# Fitting a two-helix minibinder to Cse2

An arginine stood out from a helix of the CRISPR-associated protein Cse2, its long hydrocarbon stem ending in a positive charge. The site around it shared that mixed character, with leucines and isoleucines set among charged side chains.

The Cse2 target: MEGKRNLLFSSDPKARQVLYEWWSGLDMSRGDRAALRHCHDVNEVVFTPSFHRLRKDLLGEFYVNPESLAAVAGVLSHVKNNDTGSDFAVQMATPSSGSSNARVSGLRFRRLLIIEDRRELFTSMIRTVRLLDGTANIFDLAYSIYWWNEFTKKRWASDYYTKSPTEN

The starting binder: LTPEQEEHRADIQEVMRRTLKAYNKAQRRFRAARPGSEEAERAGSLAAFYARIYQLLEEELARV

Folding the sequences together gives this model.
């Protein structure tokens, strides 16, 4: 119990290993991904078996906030392809093939940055993952959802505006 | 303005109103915090961040 540490999904090798194994395993169990994808909010996620499996695998070494972890689990169930080539805000700013516009518009992106409420964060992140066709860096996305604070928002803004084409 | 332009303006203005609300909340946190504390620094930093977003939205609105 002594020596537990904070969940840093972007940089901690053990946290990354547990997350990747959990996420990749969602399609191995009957209905685990589907149960998570049907959740409309964090309160529903905490009743899924797959959430409790993730939580159990982390509790030995990490301090776990259940609401933050449930938001991660619910949103990541909508990710079909893990792309570690760039962080999530860069992915949002990168045009799709044949387009000169960021995949997530500047106005949509600014709407994300002002979210304070976890329920709104949950639904907005799922929508954003869908805008990216189910492709995301699961480590950066998990970190960002779990630690949705001013540091994360500033990092997202720096990444997005550095990458985003200037248009409109 | 075309209906599309009016809708776009309304969308920008809605985000501006929400940004201002978030800014005001951060300012209240700042004023309630002990001067020089970590909470005061975090709240002040967040208020400045939202002020910058609001400025970007004003620029976007001016271009519609």
């Amino acid at each position: 119990m002594e020596g537990k540490r904070n969940l840093l999904f972007s940089s901690d090798p053990k946290a990354r290993q547990v997350l990747y194994e959990w996420w990749s395993g969602l399609d191995m169990s009957r209905g685990d991904r589907a149960a998570l994808r049907h959740c409309h909010d964090v309160n529903e996620v905490v009743f899924t078996p797959s959430f409790h499996r993730l939580r159990k695998d982390l509790l030995g070494e990490f301090y776990v906030n259940p609401e933050s972890l449930a938001a991660v689990a619910g949103v990541l169930s909508h990710v079909k392809n893990n792309d570690t080539g760039s962080d999530f805000a860069v992915q949002m700013a990168t045009p799709s093939s044949g387009s000169s516009n960021a995949r997530v518009s500047g106005l949509r992106f600014r709407r994300l940055l002002i979210i304070e409420d976890r329920r709104e964060l949950f639904t907005s992140m799922i929508r954003t993952v869908r805008l990216l066709d189910g492709t995301a860096n699961i480590f950066d996305l998990a970190y960002s959802i779990y630690w949705w604070n001013e540091f994360t928002k500033k990092r997202w803004a720096s990444d997005y505006y550095t990458k985003s084409p200037t248009e409109n | 303005l075309t209906p599309e332009q009016e809708e776009h303006r309304a969308d920008i203005q809605e985000v501006m109103r929400r940004t201002l609300k978030a800014y005001n909340k951060a300012q209240r946190r700042f004023r309630a915090a002990r001067p020089g504390s970590e909470e005061a620094e975090r709240a002040g930093s967040l208020a400045a961040f939202y002020a910058r977003i609001y400025q970007l939205l004003e620029e976007e609105l001016a271009r519609v």

All structures and binding outcomes here came from computation, and none was measured. Each step altered the best design so far, called the parent.

At the start, the binder's first helix laid I12, V15, R18 and T19 along the target's L107, R111 and I114. Its second helix stretched from the target's E150 and K154 to R110 and Y161.

## Step 1: Positions 10 and 38

When A to R at position 10 and E to P at position 38 were introduced, predicted binding stayed about the same. Neither position made lasting contact with Cse2 before or after, which probably explained the tolerance. The parent was kept.

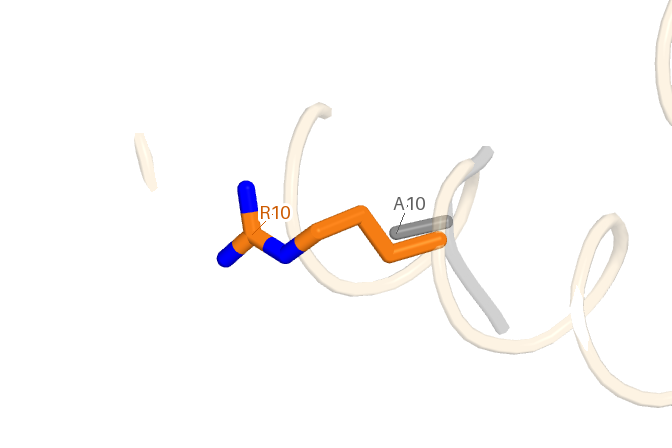
A to R at position 10, with no target residue near enough to draw; close-ups show old side chains in gray, new ones in orange and target residues in blue. Throughout, dashed lines are the polar contacts of just the one model drawn; the text follows the consensus of the predictions, so the two can differ.

## Step 2: Position 49

With F to D at position 49, what we saw was far looser predicted binding. The parent's ring had rested against the target's L113, K153, K154 and A157, while the variant could not be placed reliably and was dropped. A small, charged aspartate was probably a poor substitute on that largely hydrocarbon surface.

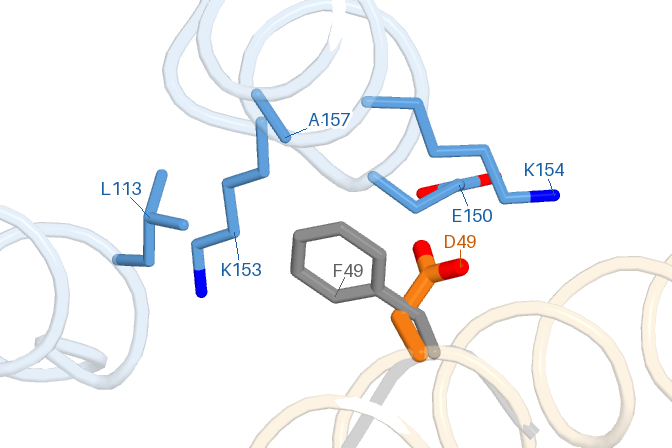
F to D at position 49, overlaid on the parent's pose beside target L113, E150, K153, K154 and A157.

## Step 3: Position 60

For predicted binding, E to K at position 60 was very harmful. The binder's E60 had formed a salt bridge with target R110, so lysine presumably turned attraction into repulsion. No dependable bound arrangement emerged to confirm this, and the glutamate stayed.

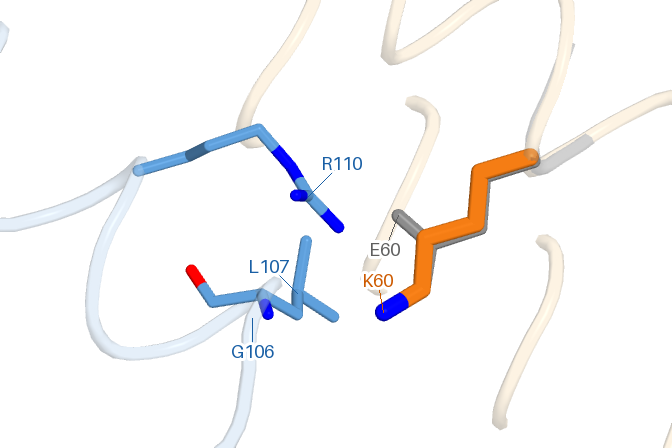
E to K at position 60, overlaid on the parent's pose beside target G106, L107 and R110.

## Step 4: Positions 7 and 22

What E to Q at position 7 and A to L at position 22 did to modelled binding was improve it. Position 7 remained out of contact, but L22 reached the target's I114 and E116, where alanine had found no steady partner. The binder's V15 also gained I114 and its L56 gained R110, while its T19 left I114 and its E14 lost a salt bridge to R111.

Leucine's greater nonpolar reach was the likeliest cause, though neither replacement was tested alone. Both went into the new parent.

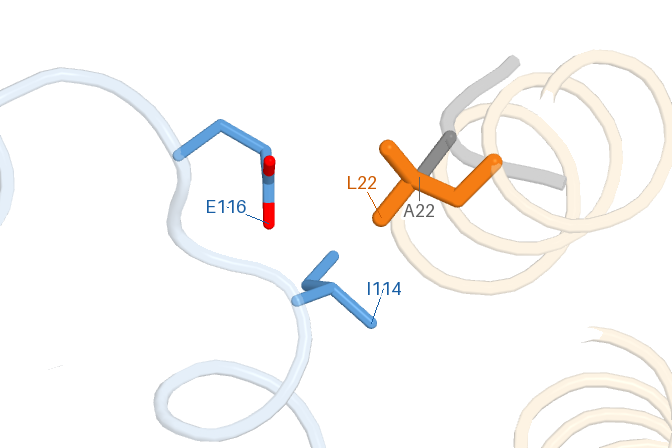
A to L at position 22, with target I114 and E116.

## Step 5: Position 11

Next came D to Y at position 11, and computed binding worsened sharply. The binder's D11 had only grazed target L107 and R111, and the variant had no trustworthy placement. The ring may have crowded the interface, or the negative charge near R111 may have been missed. The parent stood.

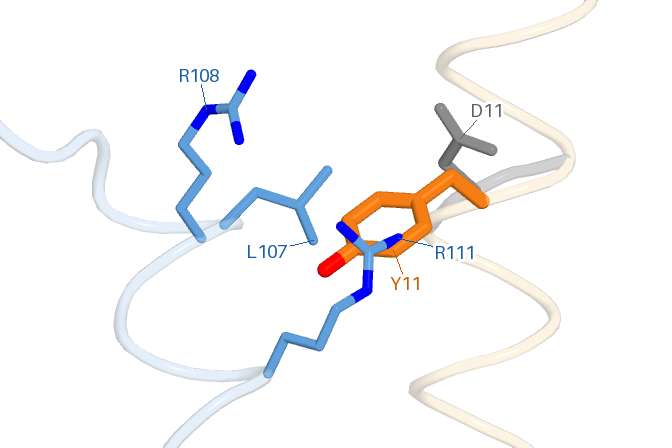
D to Y at position 11, overlaid on the parent's pose beside target L107, R108 and R111.

## Step 6: Position 45

The binder was altered by S to Y at position 45, and its predicted grip loosened. Serine's hydrogen bond to target K154 gave way to a ring lying against E150 and K154. Among other shifts, the binder's F49 lost K154 and its I53 lost L113, suggesting that the bulk disturbed neighbouring packing. Serine was retained.

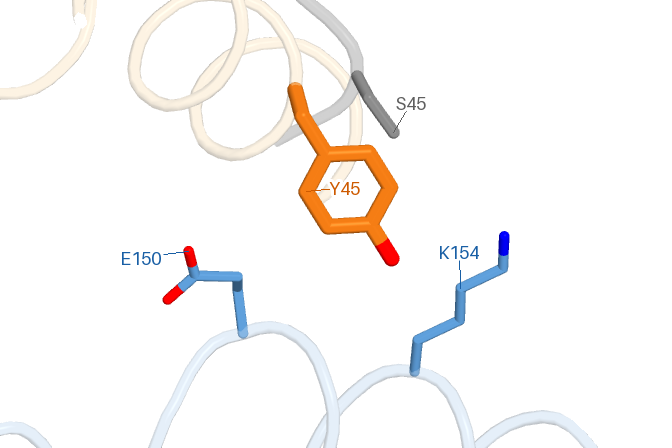
S to Y at position 45, with target E150 and K154.

## Step 7: Position 18

When R to W at position 18 was introduced, predicted binding weakened. Arginine had both leaned on target I114 and paired with the charge of E120. Tryptophan preserved only the I114 contact, so the missing salt bridge plausibly outweighed polar contacts gained elsewhere. The replacement was discarded.

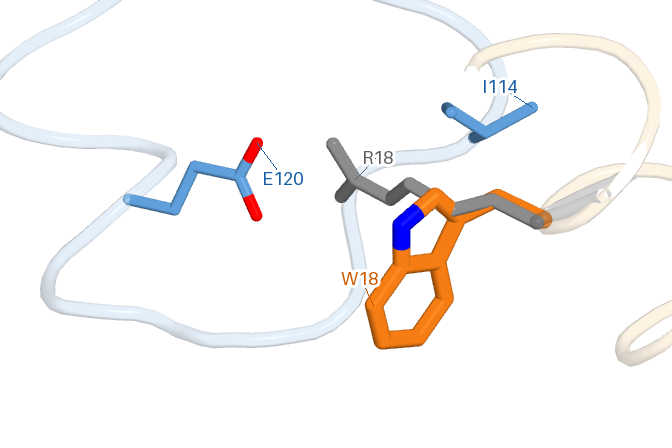
R to W at position 18, with target I114 and E120.

## Step 8: Positions 22 and 56

With L to A at position 22 and L to Y at position 56, we saw much looser modelled binding. Alanine gave up target I114 and merely brushed E116, while tyrosine met the same target residues as leucine had, R110 and Y161. Lost packing at position 22 probably contributed, but any cost of the larger ring could not be separated from it. Both leucines stayed.

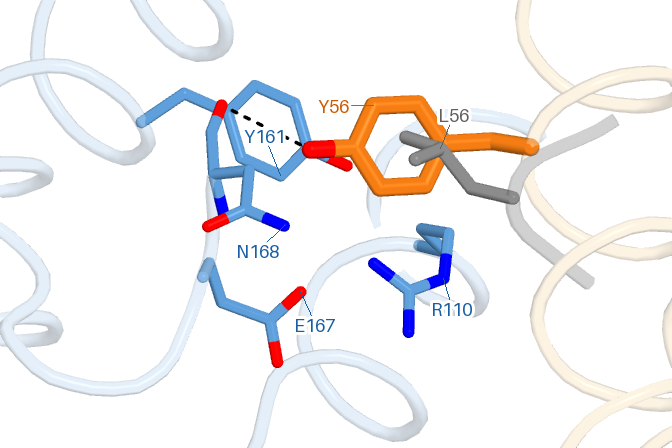
L to Y at position 56, with target R110, Y161, E167 and N168.

## Step 9: Position 57

For predicted binding, L to D at position 57 was beneficial. Leucine had simply lain against target R110. Aspartate kept that contact and added a salt bridge, joining the binder's E60 about a helical turn away. Matching the arginine's charge apparently mattered more here than offering it a greasy surface, and this variant became the parent.

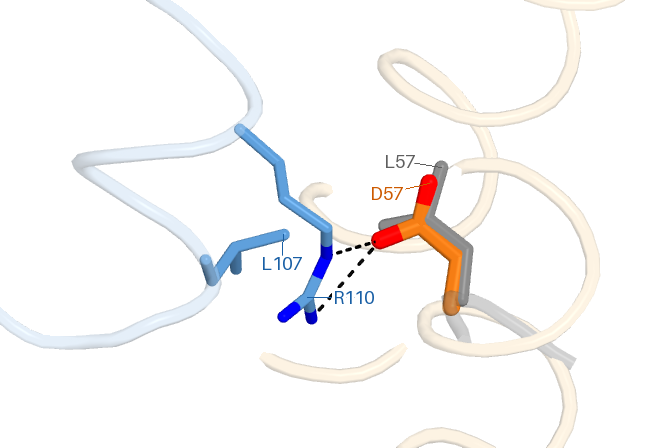
L to D at position 57, with target L107 and R110.

## Step 10: Position 49

What F to D at position 49 did to the new parent's computed binding was reduce it greatly. Aspartate formed a salt bridge with target K154 but abandoned K153 and A157, and the binder's Y50 lost its hydrogen bond to K153. A charge pair seemingly could not repay the loss of the ring's broad packing, so F49 remained.

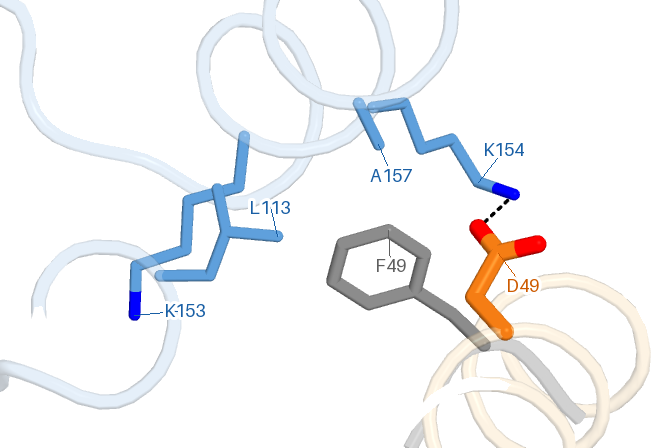
F to D at position 49, with target L113, K153, K154 and A157.

## Step 11: Position 29

Next came R to D at position 29, and predicted binding held about level. The arginine's salt bridge to target E150 disappeared, and aspartate found no lasting partner. That bridge may have been worth little, as is common when water competes for the charges. The parent was unchanged.

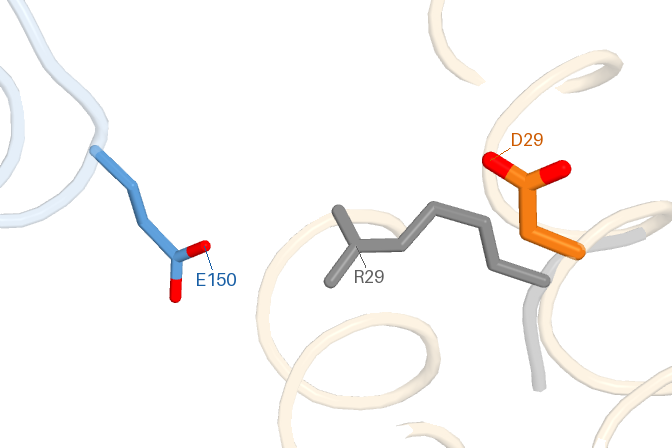
R to D at position 29, with target E150.

## Step 12: Positions 10 and 57

The binder was altered by A to R at position 10 and D to L at position 57, and its modelled grip loosened. Position 10 again lay clear of Cse2, while leucine touched target R110 without the salt bridge. Because this reversed step 9, the lost charge pair was the likely cause. Neither replacement was kept.

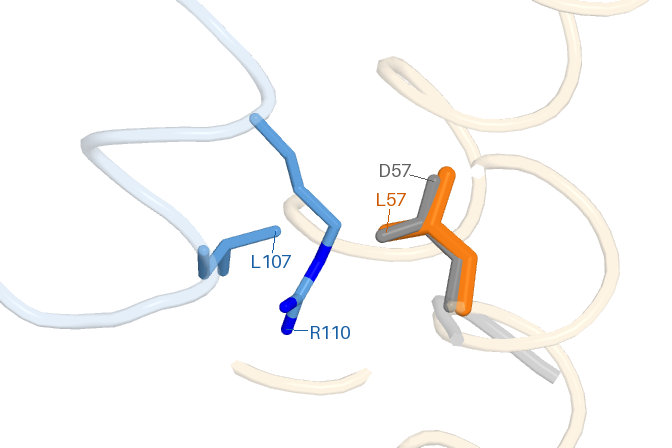
D to L at position 57, with target L107 and R110.

## Step 13: Positions 49 and 60

When F to W at position 49 and E to D at position 60 were introduced, predicted binding weakened greatly. Tryptophan gained target L113 but lost A157, and the binder's Y50 no longer hydrogen-bonded to K153. The shorter acid still paired with target R110. An oversized ring was a plausible explanation, although either replacement could have contributed, and both were dropped.

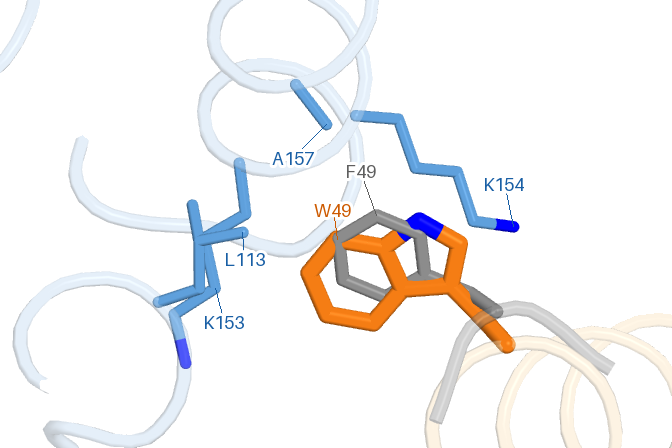
F to W at position 49, with target L113, K153, K154 and A157.

## Step 14: Positions 3 and 10

With P to A at position 3 and A to R at position 10, we saw essentially steady computed binding. Both sat early in the first helix and engaged no target residue consistently in either form. The parent carried on.

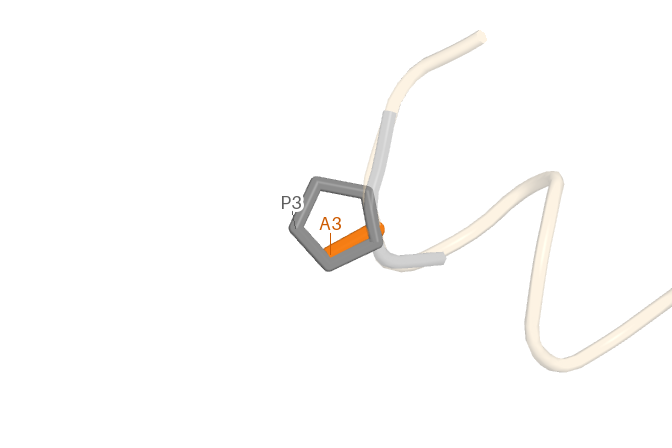
P to A at position 3, with no target residue near enough to draw.

## Step 15: Positions 8 and 45

For predicted binding, combining H to Y at position 8 with S to Y at position 45 was very harmful. Y8 settled against target L107, which histidine had only skimmed, but Y45 forfeited the hydrogen bond to K154. The binder's L46 also parted from target E150, and its E60 from R110. Y45 had already hurt alone in step 6, while the share due to Y8 remained unclear. Neither was adopted.

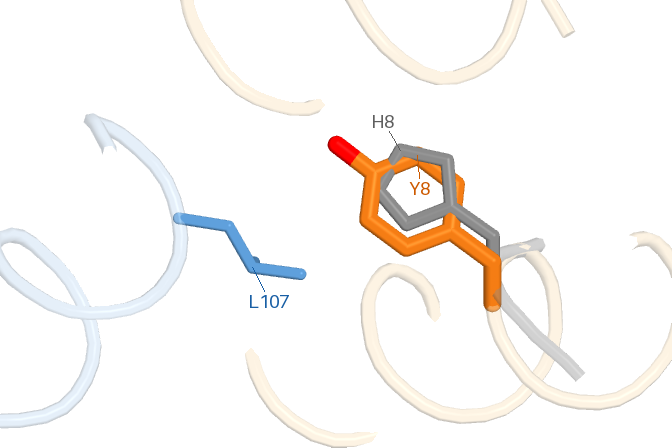
H to Y at position 8, with target L107.

## Step 16: Positions 18 and 49

What R to Q at position 18 and F to Y at position 49 did to modelled binding was reduce it severely. Glutamine kept target I114 and removed a positive charge close to R111, but lost the salt bridge to E120. Tyrosine hydrogen-bonded to the backbone of target K153 and left A157, while the binder's Y50 lost its own bond to K153. Either replacement could have been costly, and the parent stood.

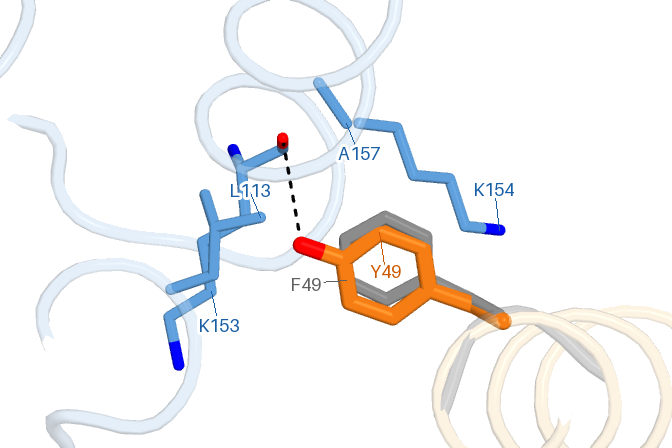
F to Y at position 49, with target L113, K153, K154 and A157.

## What Cse2 wanted from a binder

The best design was the step 9 variant, carrying E to Q at position 7, A to L at position 22 and L to D at position 57. Its predicted binding was far better than the start's, and its interface was modelled with confidence.

Its sequence: LTPEQEQHRADIQEVMRRTLKLYNKAQRRFRAARPGSEEAERAGSLAAFYARIYQLDEEELARV

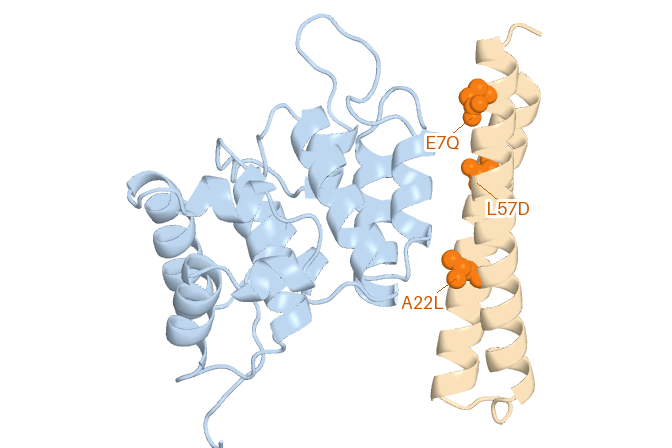
The whole final complex, with Cse2 in pale blue, the binder in pale orange and side chains that differ from the start as orange spheres.

On the binder's second helix, the predictions favored acidic side chains at positions 57 and 60 facing target R110, with nonpolar I53 and L56 alongside. At position 49 they favored phenylalanine, lying across the target's K153, K154 and A157. Positive target residues therefore did not always call for an acid: these lysines seemed to serve better as a packing surface. Nearby, the binder's small S45 and its Y50 supplied hydrogen bonds to the same lysines.

On the first helix, the preferred design covered target L107 and I114 with nonpolar I12, V15 and L22, and kept an arginine at position 18 to reach target E120. Binder positions 3, 10, 29 and 38 tolerated the replacements tried.

The predictions argued against aspartate at position 49, lysine at 60, tryptophan at 18 and tyrosine at 11 or 45. Larger rings at positions 8, 49 and 56 also fared badly, but only alongside other replacements, so the case against them was less certain.